# Reshaping a minibinder against MutT

The target is a Bacillota protein annotated as DNA mismatch repair protein MutT, and the sequence here may represent one domain of it. Its binding site combines a helix, neighbouring strands and loops, which a 65-residue minibinder meets with two helices and their connecting loop.

Target sequence: MIINNKFIVNVEAAIYHKDKWLIIKRSELEEHAPGTYSLIGGKVEVIDKYENILEENLKREILEEVGIEVYNDIKYVQSRYFKIKDGTQVIDVIFLCKYKKGEPQPIDKGEVSSVHWMKLCDILENNKSPFYLKESLIEANKVKEGLRT

Starting binder: GMTLKEILERIAELQGEFARLKVKFYKVREDTGSKAYGELFNQAAAVDIEILDLEFLYPKKKAAQ

Backbone model:
Amino acid sequence: MIINNKFIVNVEAAIYHKDKWLIIKRSELEEHAPGTYSLIGGKVEVIDKYENILEENLKREILEEVGIEVYNDIKYVQSRYFKIKDGTQVIDVIFLCKYKKGEPQPIDKGEVSSVHWMKLCDILENNKSPFYLKESLIEANKVKEGLRT
Amino acid sequence: GMTLKEILERIAELQGEFARLKVKFYKVREDTGSKAYGELFNQAAAVDIEILDLEFLYPKKKAAQ
């Protein structure tokens, strides 16, 4: 029996500061969902670390995309499996992150057009917020509030 | 390429499908580990993204005319 276990692993950061969440707006040059709101995230890459590689990749993505730091207490929220149209398998892992320091701003304008601190209610009511973003933040908020583990 | 009319008709069709998928998803929303949750989540997310892409395309197509 042949087992195909090749996956792209993607990590996303639900970053909070008090009652607000850090939301990026995808560049209008993106092929899919251009100009919509999203979490910070990216594809896990090979790094010179062997433990907590998801969290280490995530901290690197956060710094590289928006120039901020988060506390090391990074909490798992949820993971999802899906395929994209070319058949590529993806594992997407969402983490809860607490803002530590830095002024968020787009570092790579080809990927991120703007960065915003937004209250959850405003994100959920916004037509630029895709279904998966709303559901991800609902779950992240449950973890933040101690309503699940 | 799609005409403006075709874009609007497709958006309306997808909005109907999205609404139906969300009704089913909400019934299993609290059972995040279930197969039904994952499948309905992915179906709803895919339809939603297609709507958003068409909504982005529509203003550009209209402005070109």
């Amino acid at each position: 029996m042949i087992i195909n276990n090749k996956f792209i692993v993607n990590v996303e950061a639900a970053i909070y500061h008090k009652d607000k969440w850090l939301i990026i707006k995808r560049s209008e040059l993106e092929e899919h969902a251009p100009g919509t709101y999203s979490l910070i995230g990216g594809k896990v890459e090979v790094i010179d670390k062997y433990e907590n590689i998801l969290e280490e990749n995530l901290k690197r993505e956060i710094l590289e995309e928006v120039g901020i730091e988060v506390y090391n207490d990074i909490k798992y929220v949820q993971s999802r499996y899906f395929k994209i149209k070319d058949g590529t398998q993806v594992i997407d892992v969402i983490f809860l992150c607490k803002y530590k320091k830095g002024e968020p701003q787009p570092i790579d304008k080809g990927e991120v057009s703007s960065v915003h601190w937004m209250k959850l209610c405003d994100i959920l009511e916004n037509n630029k917020s895709p279904f998966y973003l709303k559901e991800s933040l609902i779950e992240a908020n449950k973890v933040k509030e101690g309503l699940r583990t | 390429g799609m005409t403006l009319k075709e874009i609007l008709e497709r958006i309306a069709e997808l909005q109907g499908e999205f609404a139906r998928l969300k009704v089913k998803f909400y019934k299993v929303r609290e059972d995040t580990g279930s197969k039904a949750y994952g499948e309905l989540f992915n179906q709803a997310a895919a339809v939603d993204i297609e709507i958003l892409d068409l909504e982005f395309l529509y203003p550009k197509k209209k402005a070109a005319q």

All structures and binding effects described here are inferred by computation, and none is measured. Each variant makes its swaps in the parent sequence, meaning the best binder so far. Swapped residues always belong to the binder, and the partners they touch belong to the target.

## 1. p.Glu30Arg + p.Asp53Gly

Loop residue Glu30 forms a salt bridge with target Lys142, while Asp53, on the second helix, hydrogen-bonds to the backbone of Ala33. What happens when these acids are replaced?

The variant ranks far lower. Neither new residue holds a steady contact. Arginine may be repelled by Lys142, and glycine may loosen the helix.

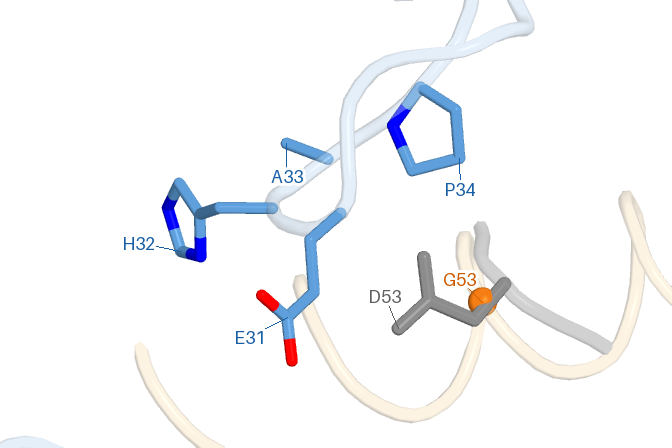
The p.Asp53Gly swap near target Ala33 and Pro34, with the old side chain gray, the new residue orange and target residues blue. These views use one predicted model apiece and draw its polar contacts as dashes; the description keeps to bonds found in a majority of the models.

## 2. p.Glu30Met + p.Tyr37Phe + p.Asp48Glu

Glu30 pairs with target Lys142, Tyr37 hydrogen-bonds to Gln78, and Asp48 rests against Phe131 while bonding to its backbone. How does the interface respond?

Predicted affinity is much lower. No reliable binding arrangement emerges, so contacts cannot tell us which swap is responsible.

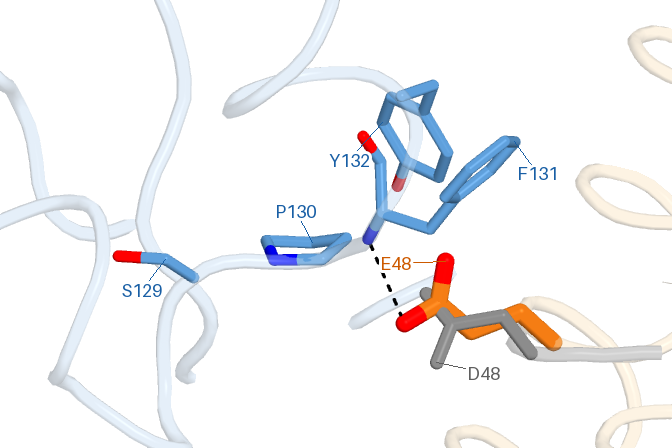
The p.Asp48Glu swap beside target Pro130, Phe131 and Tyr132.

## 3. p.Thr32Gln + p.Leu52Tyr

Thr32 in the loop grazes target Gln78, and Leu52 on the second helix lies against Thr36 and Pro130. What do longer side chains do here?

They come out ahead in the prediction and enter the parent sequence. Gln32 hydrogen-bonds to target Glu139. Tyr52 keeps the old packing, extends it to Asn127 and Lys128, and hydrogen-bonds to the backbone of Asn127 and Ser129. Extra reach with a polar tip probably helps at one or both positions.

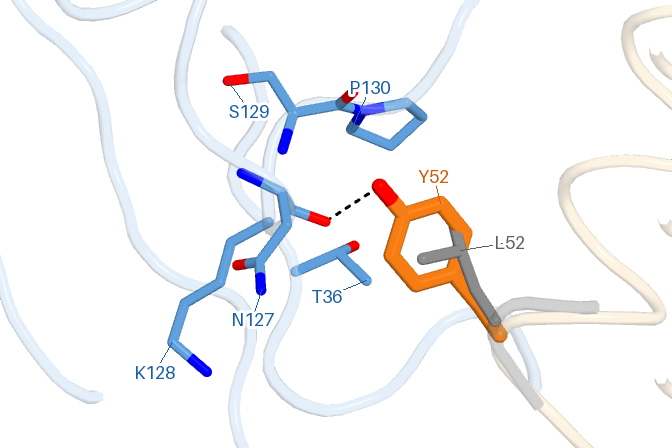
The p.Leu52Tyr swap among target Thr36, Asn127, Ser129 and Pro130.

## 4. p.Phe18Leu + p.Lys22Arg + p.Tyr52Ile

Phe18 and Lys22, on the first helix, touch target Phe131, while Tyr52 bonds to the Asn127 and Ser129 backbone. Where would you place this combination?

It ranks far below the parent sequence, and its position on the target is uncertain. Losing aromatic surface and the tyrosine hydroxyl is a plausible cause.

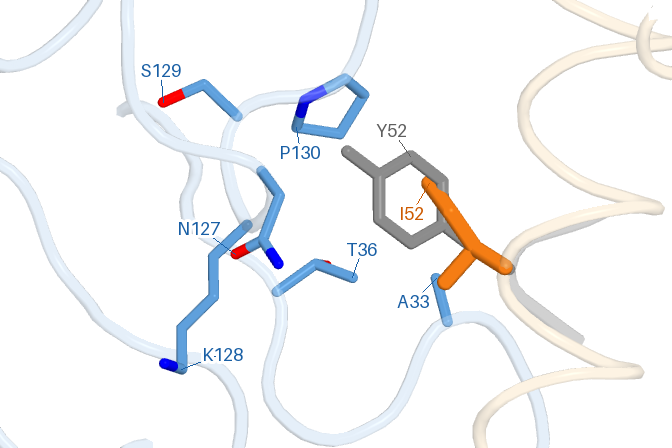
The p.Tyr52Ile swap near target Thr36, Asn127 and Ser129.

## 5. p.Arg29His + p.Asp53Asn

Loop residue Arg29 makes a salt bridge with target Glu135, and Asp53 bonds to the Ala33 backbone. Do their charges matter?

The swaps are predicted to weaken binding. Asn53 preserves the backbone bond, but His29 has no lasting partner, and binder Tyr26 now touches and hydrogen-bonds to Glu135. That neutral contact may be a poor substitute for the salt bridge.

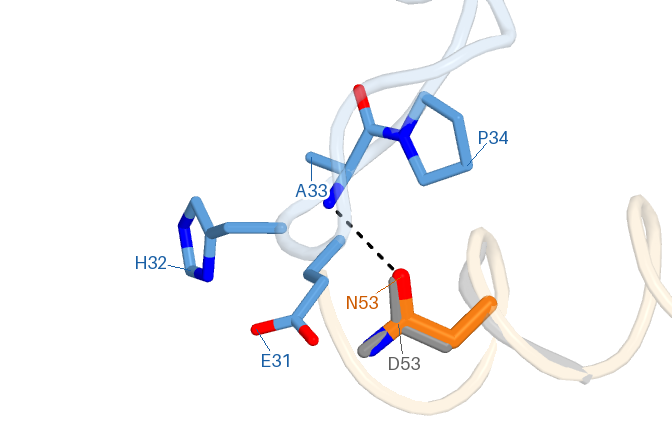
The p.Asp53Asn swap beside target His32, Ala33 and Pro34.

## 6. p.Phe41Tyr + p.Phe56Leu

On the second helix, Phe41 nestles among target Arg80, Phe131, Tyr132 and Glu135, while Phe56 meets Glu28 and Pro34. What follows from adding a hydroxyl to one and shrinking the other?

The variant comes out far behind in the prediction. Tyr41 keeps its neighbours and even hydrogen-bonds to Arg80, while Leu56 loses Glu28. The cost of burying a hydroxyl, or the reduced packing, may outweigh the new bond.

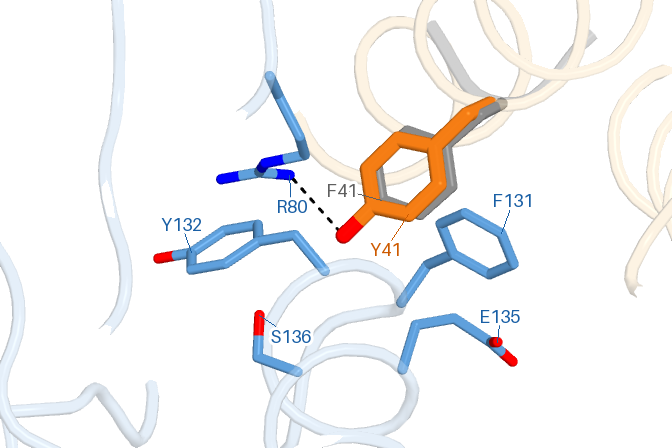
The p.Phe41Tyr swap among target Arg80, Phe131, Tyr132 and Glu135.

## 7. p.Phe25Tyr + p.Ala44Leu + p.Ala45Ser

Phe25 on the first helix contacts target Phe131 and Glu135. On the second, Ala44 touches Phe131 and Ala45 only brushes it. How does added bulk fare?

Predicted affinity is higher, and all three swaps carry forward. Tyr25 adds a hydrogen bond to Glu135, Leu44 lies against Phe131, and Ser45 meets Tyr132, although binder Lys22 loses Phe131. The new bond and fuller nonpolar cover of Phe131 could each contribute.

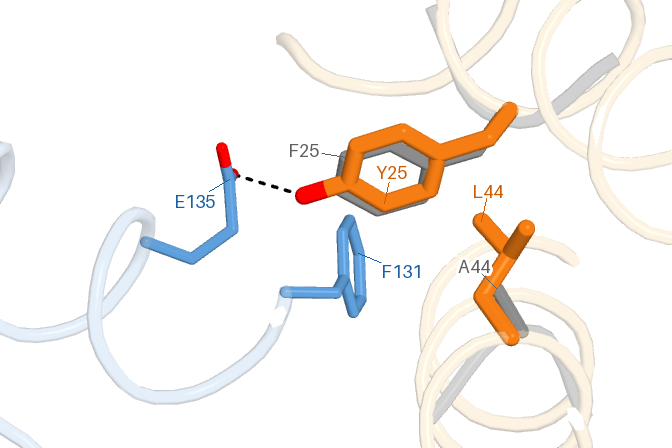
The p.Phe25Tyr + p.Ala44Leu swaps beside target Phe131 and Glu135.

## 8. p.Phe18Ser + p.Tyr52Phe + p.Phe56Met

Phe18 touches target Phe131, Tyr52 bonds to the Asn127 and Ser129 backbone, and Phe56 spans Glu28 and Pro34. What comes of changing these aromatics together?

The result ranks much lower. Ser18 loses steady contact, Met56 retains only Glu28, and Phe52 keeps its packing without the backbone bonds. Lost packing and the missing hydroxyl probably share the cost.

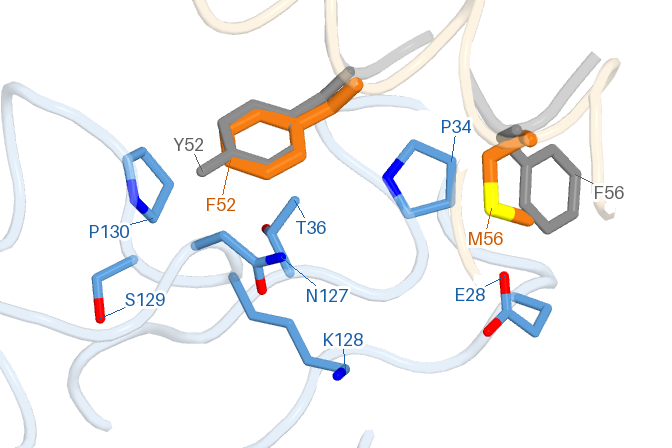
The p.Tyr52Phe + p.Phe56Met swaps near target Glu28, Pro34, Asn127 and Ser129.

## 9. p.Tyr25Phe + p.Tyr52Leu

Tyr25 hydrogen-bonds to target Glu135, and Tyr52 to the Asn127 and Ser129 backbone. What if both revert to their starting residues?

Predicted affinity is lower. Phe25 touches only Phe131, and Leu52 only Thr36 and Pro130, while binder Ile49 picks up Pro130. This suggests that at least one tyrosine contributed to the earlier gains.

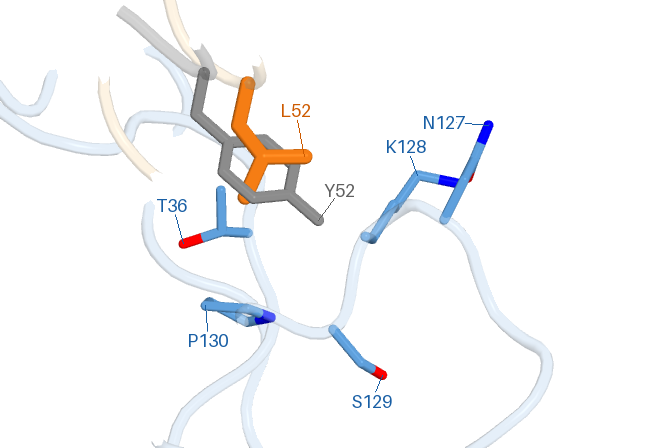
The p.Tyr52Leu swap beside target Thr36, Asn127, Ser129 and Pro130.

## 10. p.Gln32Glu + p.Leu44Gln

Gln32 hydrogen-bonds to target Glu139, and Leu44 leans on Phe131. Which way does greater polarity move the prediction?

It is predicted to weaken binding greatly. Glu32 puts a negative charge near Glu139, probably causing repulsion. Gln44 still touches Phe131, but an amide may suit that ring less well than leucine does.

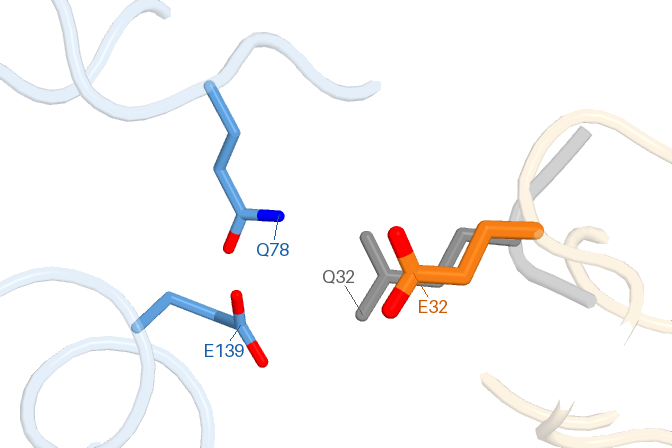
The p.Gln32Glu swap near target Gln78 and Glu139.

## 11. p.Phe41Trp + p.Leu44Phe + p.Asp48Leu

Phe41, Leu44 and Asp48 all contact target Phe131, with Asp48 also bonding to its backbone. What does a bulkier, more hydrophobic face do?

It comes out far behind in the prediction, without a trustworthy model of the complex. Crowding is one possibility, and leucine's side chain cannot supply the hydrogen bond.

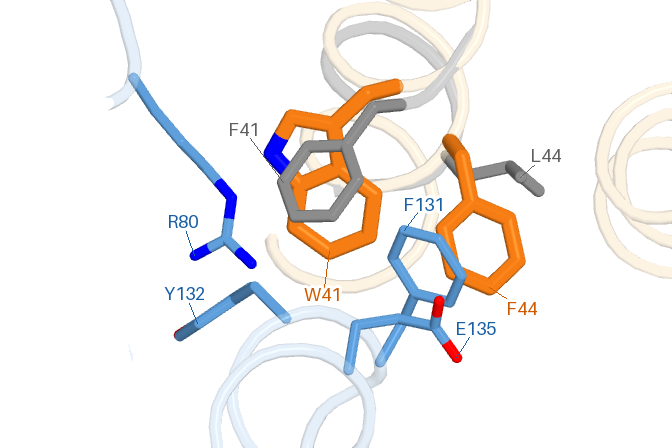
The p.Phe41Trp + p.Leu44Phe swaps, laid onto the parent sequence's pose, with target Arg80, Phe131, Tyr132 and Glu135.

## 12. p.Phe41Leu + p.Asp48Glu + p.Phe56Met

Phe41 sits among target Arg80, Phe131, Tyr132 and Glu135, Asp48 bonds to the Phe131 backbone, and Phe56 meets Glu28 and Pro34. How do more flexible side chains compare?

They rank far lower, and the binder cannot be placed with confidence. The flat rings or aspartate's shorter reach may be needed for the fit.

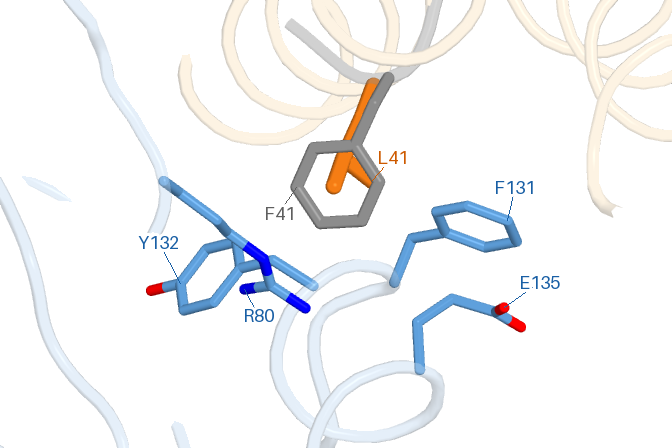
The p.Phe41Leu swap among target Arg80, Phe131, Tyr132 and Glu135.

## 13. p.Leu44Glu + p.Tyr52Leu

Leu44 rests on target Phe131, and Tyr52 bonds to the Asn127 and Ser129 backbone. What happens when an acid accompanies the return to Leu52?

Predicted affinity is far lower. Leu52 again loses the backbone bonds, while Glu44 stays against Phe131. The drop exceeds that of variant 9, suggesting that a negative charge beside this ring is costly.

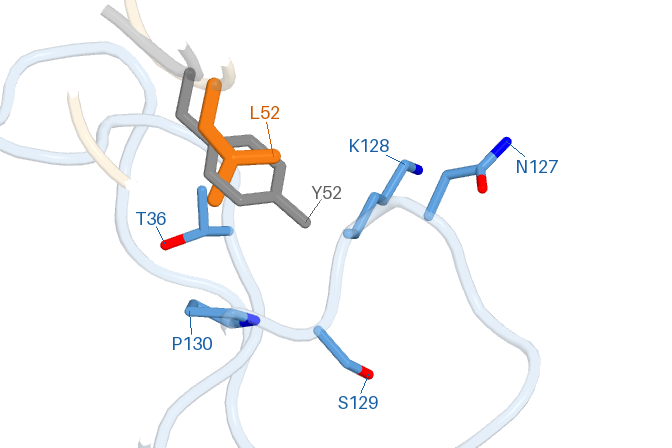
The p.Tyr52Leu swap with target Thr36 and Asn127 through Pro130.

## 14. p.Tyr25His + p.Tyr52Trp + p.Phe56Leu

Tyr25 bonds to target Glu135, Tyr52 to the Asn127 and Ser129 backbone, and Phe56 contacts Glu28 and Pro34. How interchangeable are these side chains?

The swaps are predicted to weaken binding sharply. His25 keeps only Phe131, Trp52 bonds instead to the Pro34 backbone, and Leu56 scarcely reaches Pro34. Binder Arg29 loses its salt bridge and binder Asp53 its backbone bond, hinting at a wider shift in the fit.

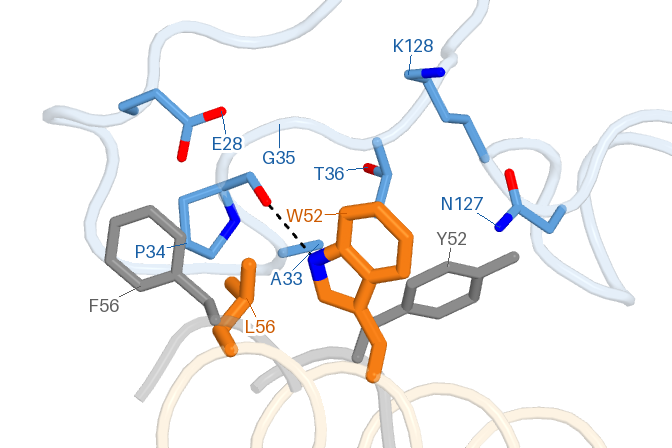
The p.Tyr52Trp + p.Phe56Leu swaps near target Glu28, Pro34, Thr36 and Lys128.

## 15. p.Gln15Lys + p.Lys22Met + p.Pro59Arg

Gln15 and Lys22 on the first helix and Pro59 on the second have no steady target partners in the parent sequence. Does changing them register?

The variant ranks higher and becomes the parent sequence. Met22 settles against target Phe131, while Lys15 and Arg59 remain without stable contacts. Nonpolar packing may explain the gain, though removing a helical proline could also help.

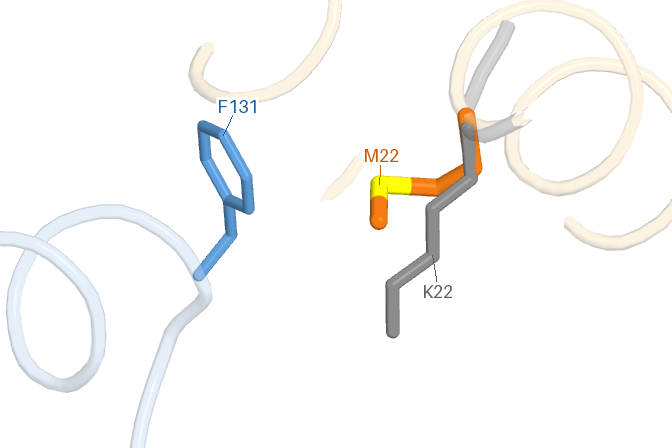
The p.Lys22Met swap beside target Phe131.

## 16. p.Phe18His + p.Gln32Leu

Phe18 contacts target Phe131, and Gln32 now hydrogen-bonds to Gln78 as well as Glu139. What if the first becomes more polar and the second less so?

The pair comes out behind in the prediction. His18 only skims Phe131, Leu32 only brushes Gln78, and binder Tyr52 loses its packing against Asn127. Each replacement seems less suited to its partners' chemistry.

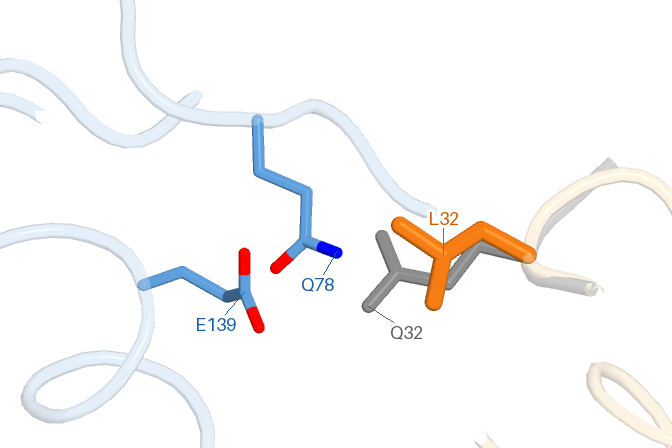
The p.Gln32Leu swap near target Gln78 and Glu139.

## 17. p.Phe41Val + p.Asn42Phe + p.Ser45Asp

Phe41 contacts target Arg80, Phe131, Tyr132 and Glu135, Asn42 bonds to the Tyr81 backbone, and Ser45 now just grazes Phe131 and Tyr132. What follows from moving the ring along and adding an acid?

Predicted affinity is much lower. Val41 hardly reaches Phe131, Phe42 lies against Tyr81 and Phe82 without the backbone bond, and Asp45 makes only glancing contacts. Binder Tyr37 gains a bond to Glu135, but binder Arg29 loses its salt bridge and Gln32 its Gln78 bond. The new packing probably cannot make up for the space left empty at position 41.

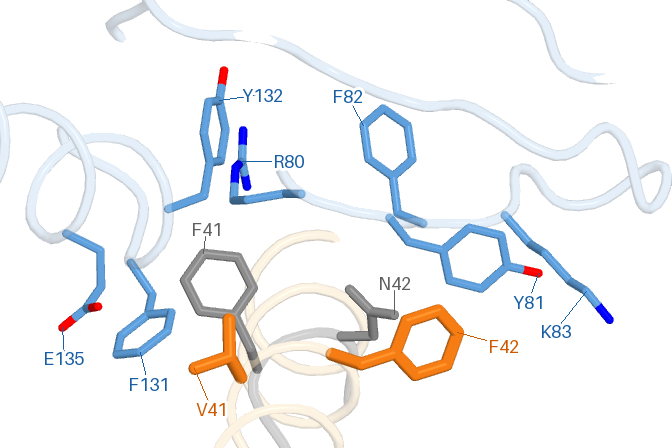
The p.Phe41Val + p.Asn42Phe swaps among target Arg80, Tyr81, Phe82 and Phe131.

## What this target wants from a binder

Variant 15 is the best overall and ranks far higher than the start. It carries p.Gln15Lys + p.Lys22Met + p.Phe25Tyr + p.Thr32Gln + p.Ala44Leu + p.Ala45Ser + p.Leu52Tyr + p.Pro59Arg.

Final binder: GMTLKEILERIAELKGEFARLMVKYYKVREDQGSKAYGELFNQLSAVDIEIYDLEFLYRKKKAAQ

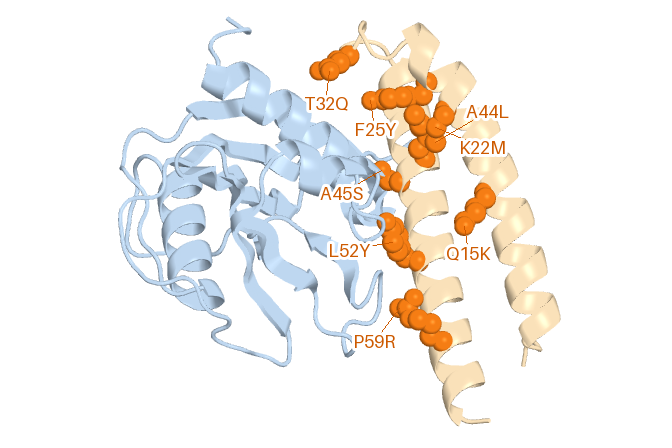
The final complex, with the target pale blue, the binder pale orange and side chains that differ from the start as orange spheres.

Because the swaps come in groups, preferences at single positions remain inferences. The predictions favor a nonpolar cradle around target Phe131, built from binder Phe18, Met22, Phe41, Leu44 and the ring of Tyr25. Binder Ile49 extends the packing to target Tyr132, and an aromatic Phe56 covers target Glu28 and Pro34.

Around that core, they favor polar groups with suitable reach. Binder Tyr25 and Arg29 engage target Glu135, and binder Gln32 offers a neutral amide to target Gln78 and Glu139. Binder Asn42, Asp48, Tyr52 and Asp53 hydrogen-bond to the target's backbone, with Tyr52 supplying broad packing as well.

The predictions disfavor combinations that put polar residues at binder positions 18 or 44, place an acid near target Glu139, or replace binder Phe41, Asp48, Tyr52 or Phe56, even with similar side chains.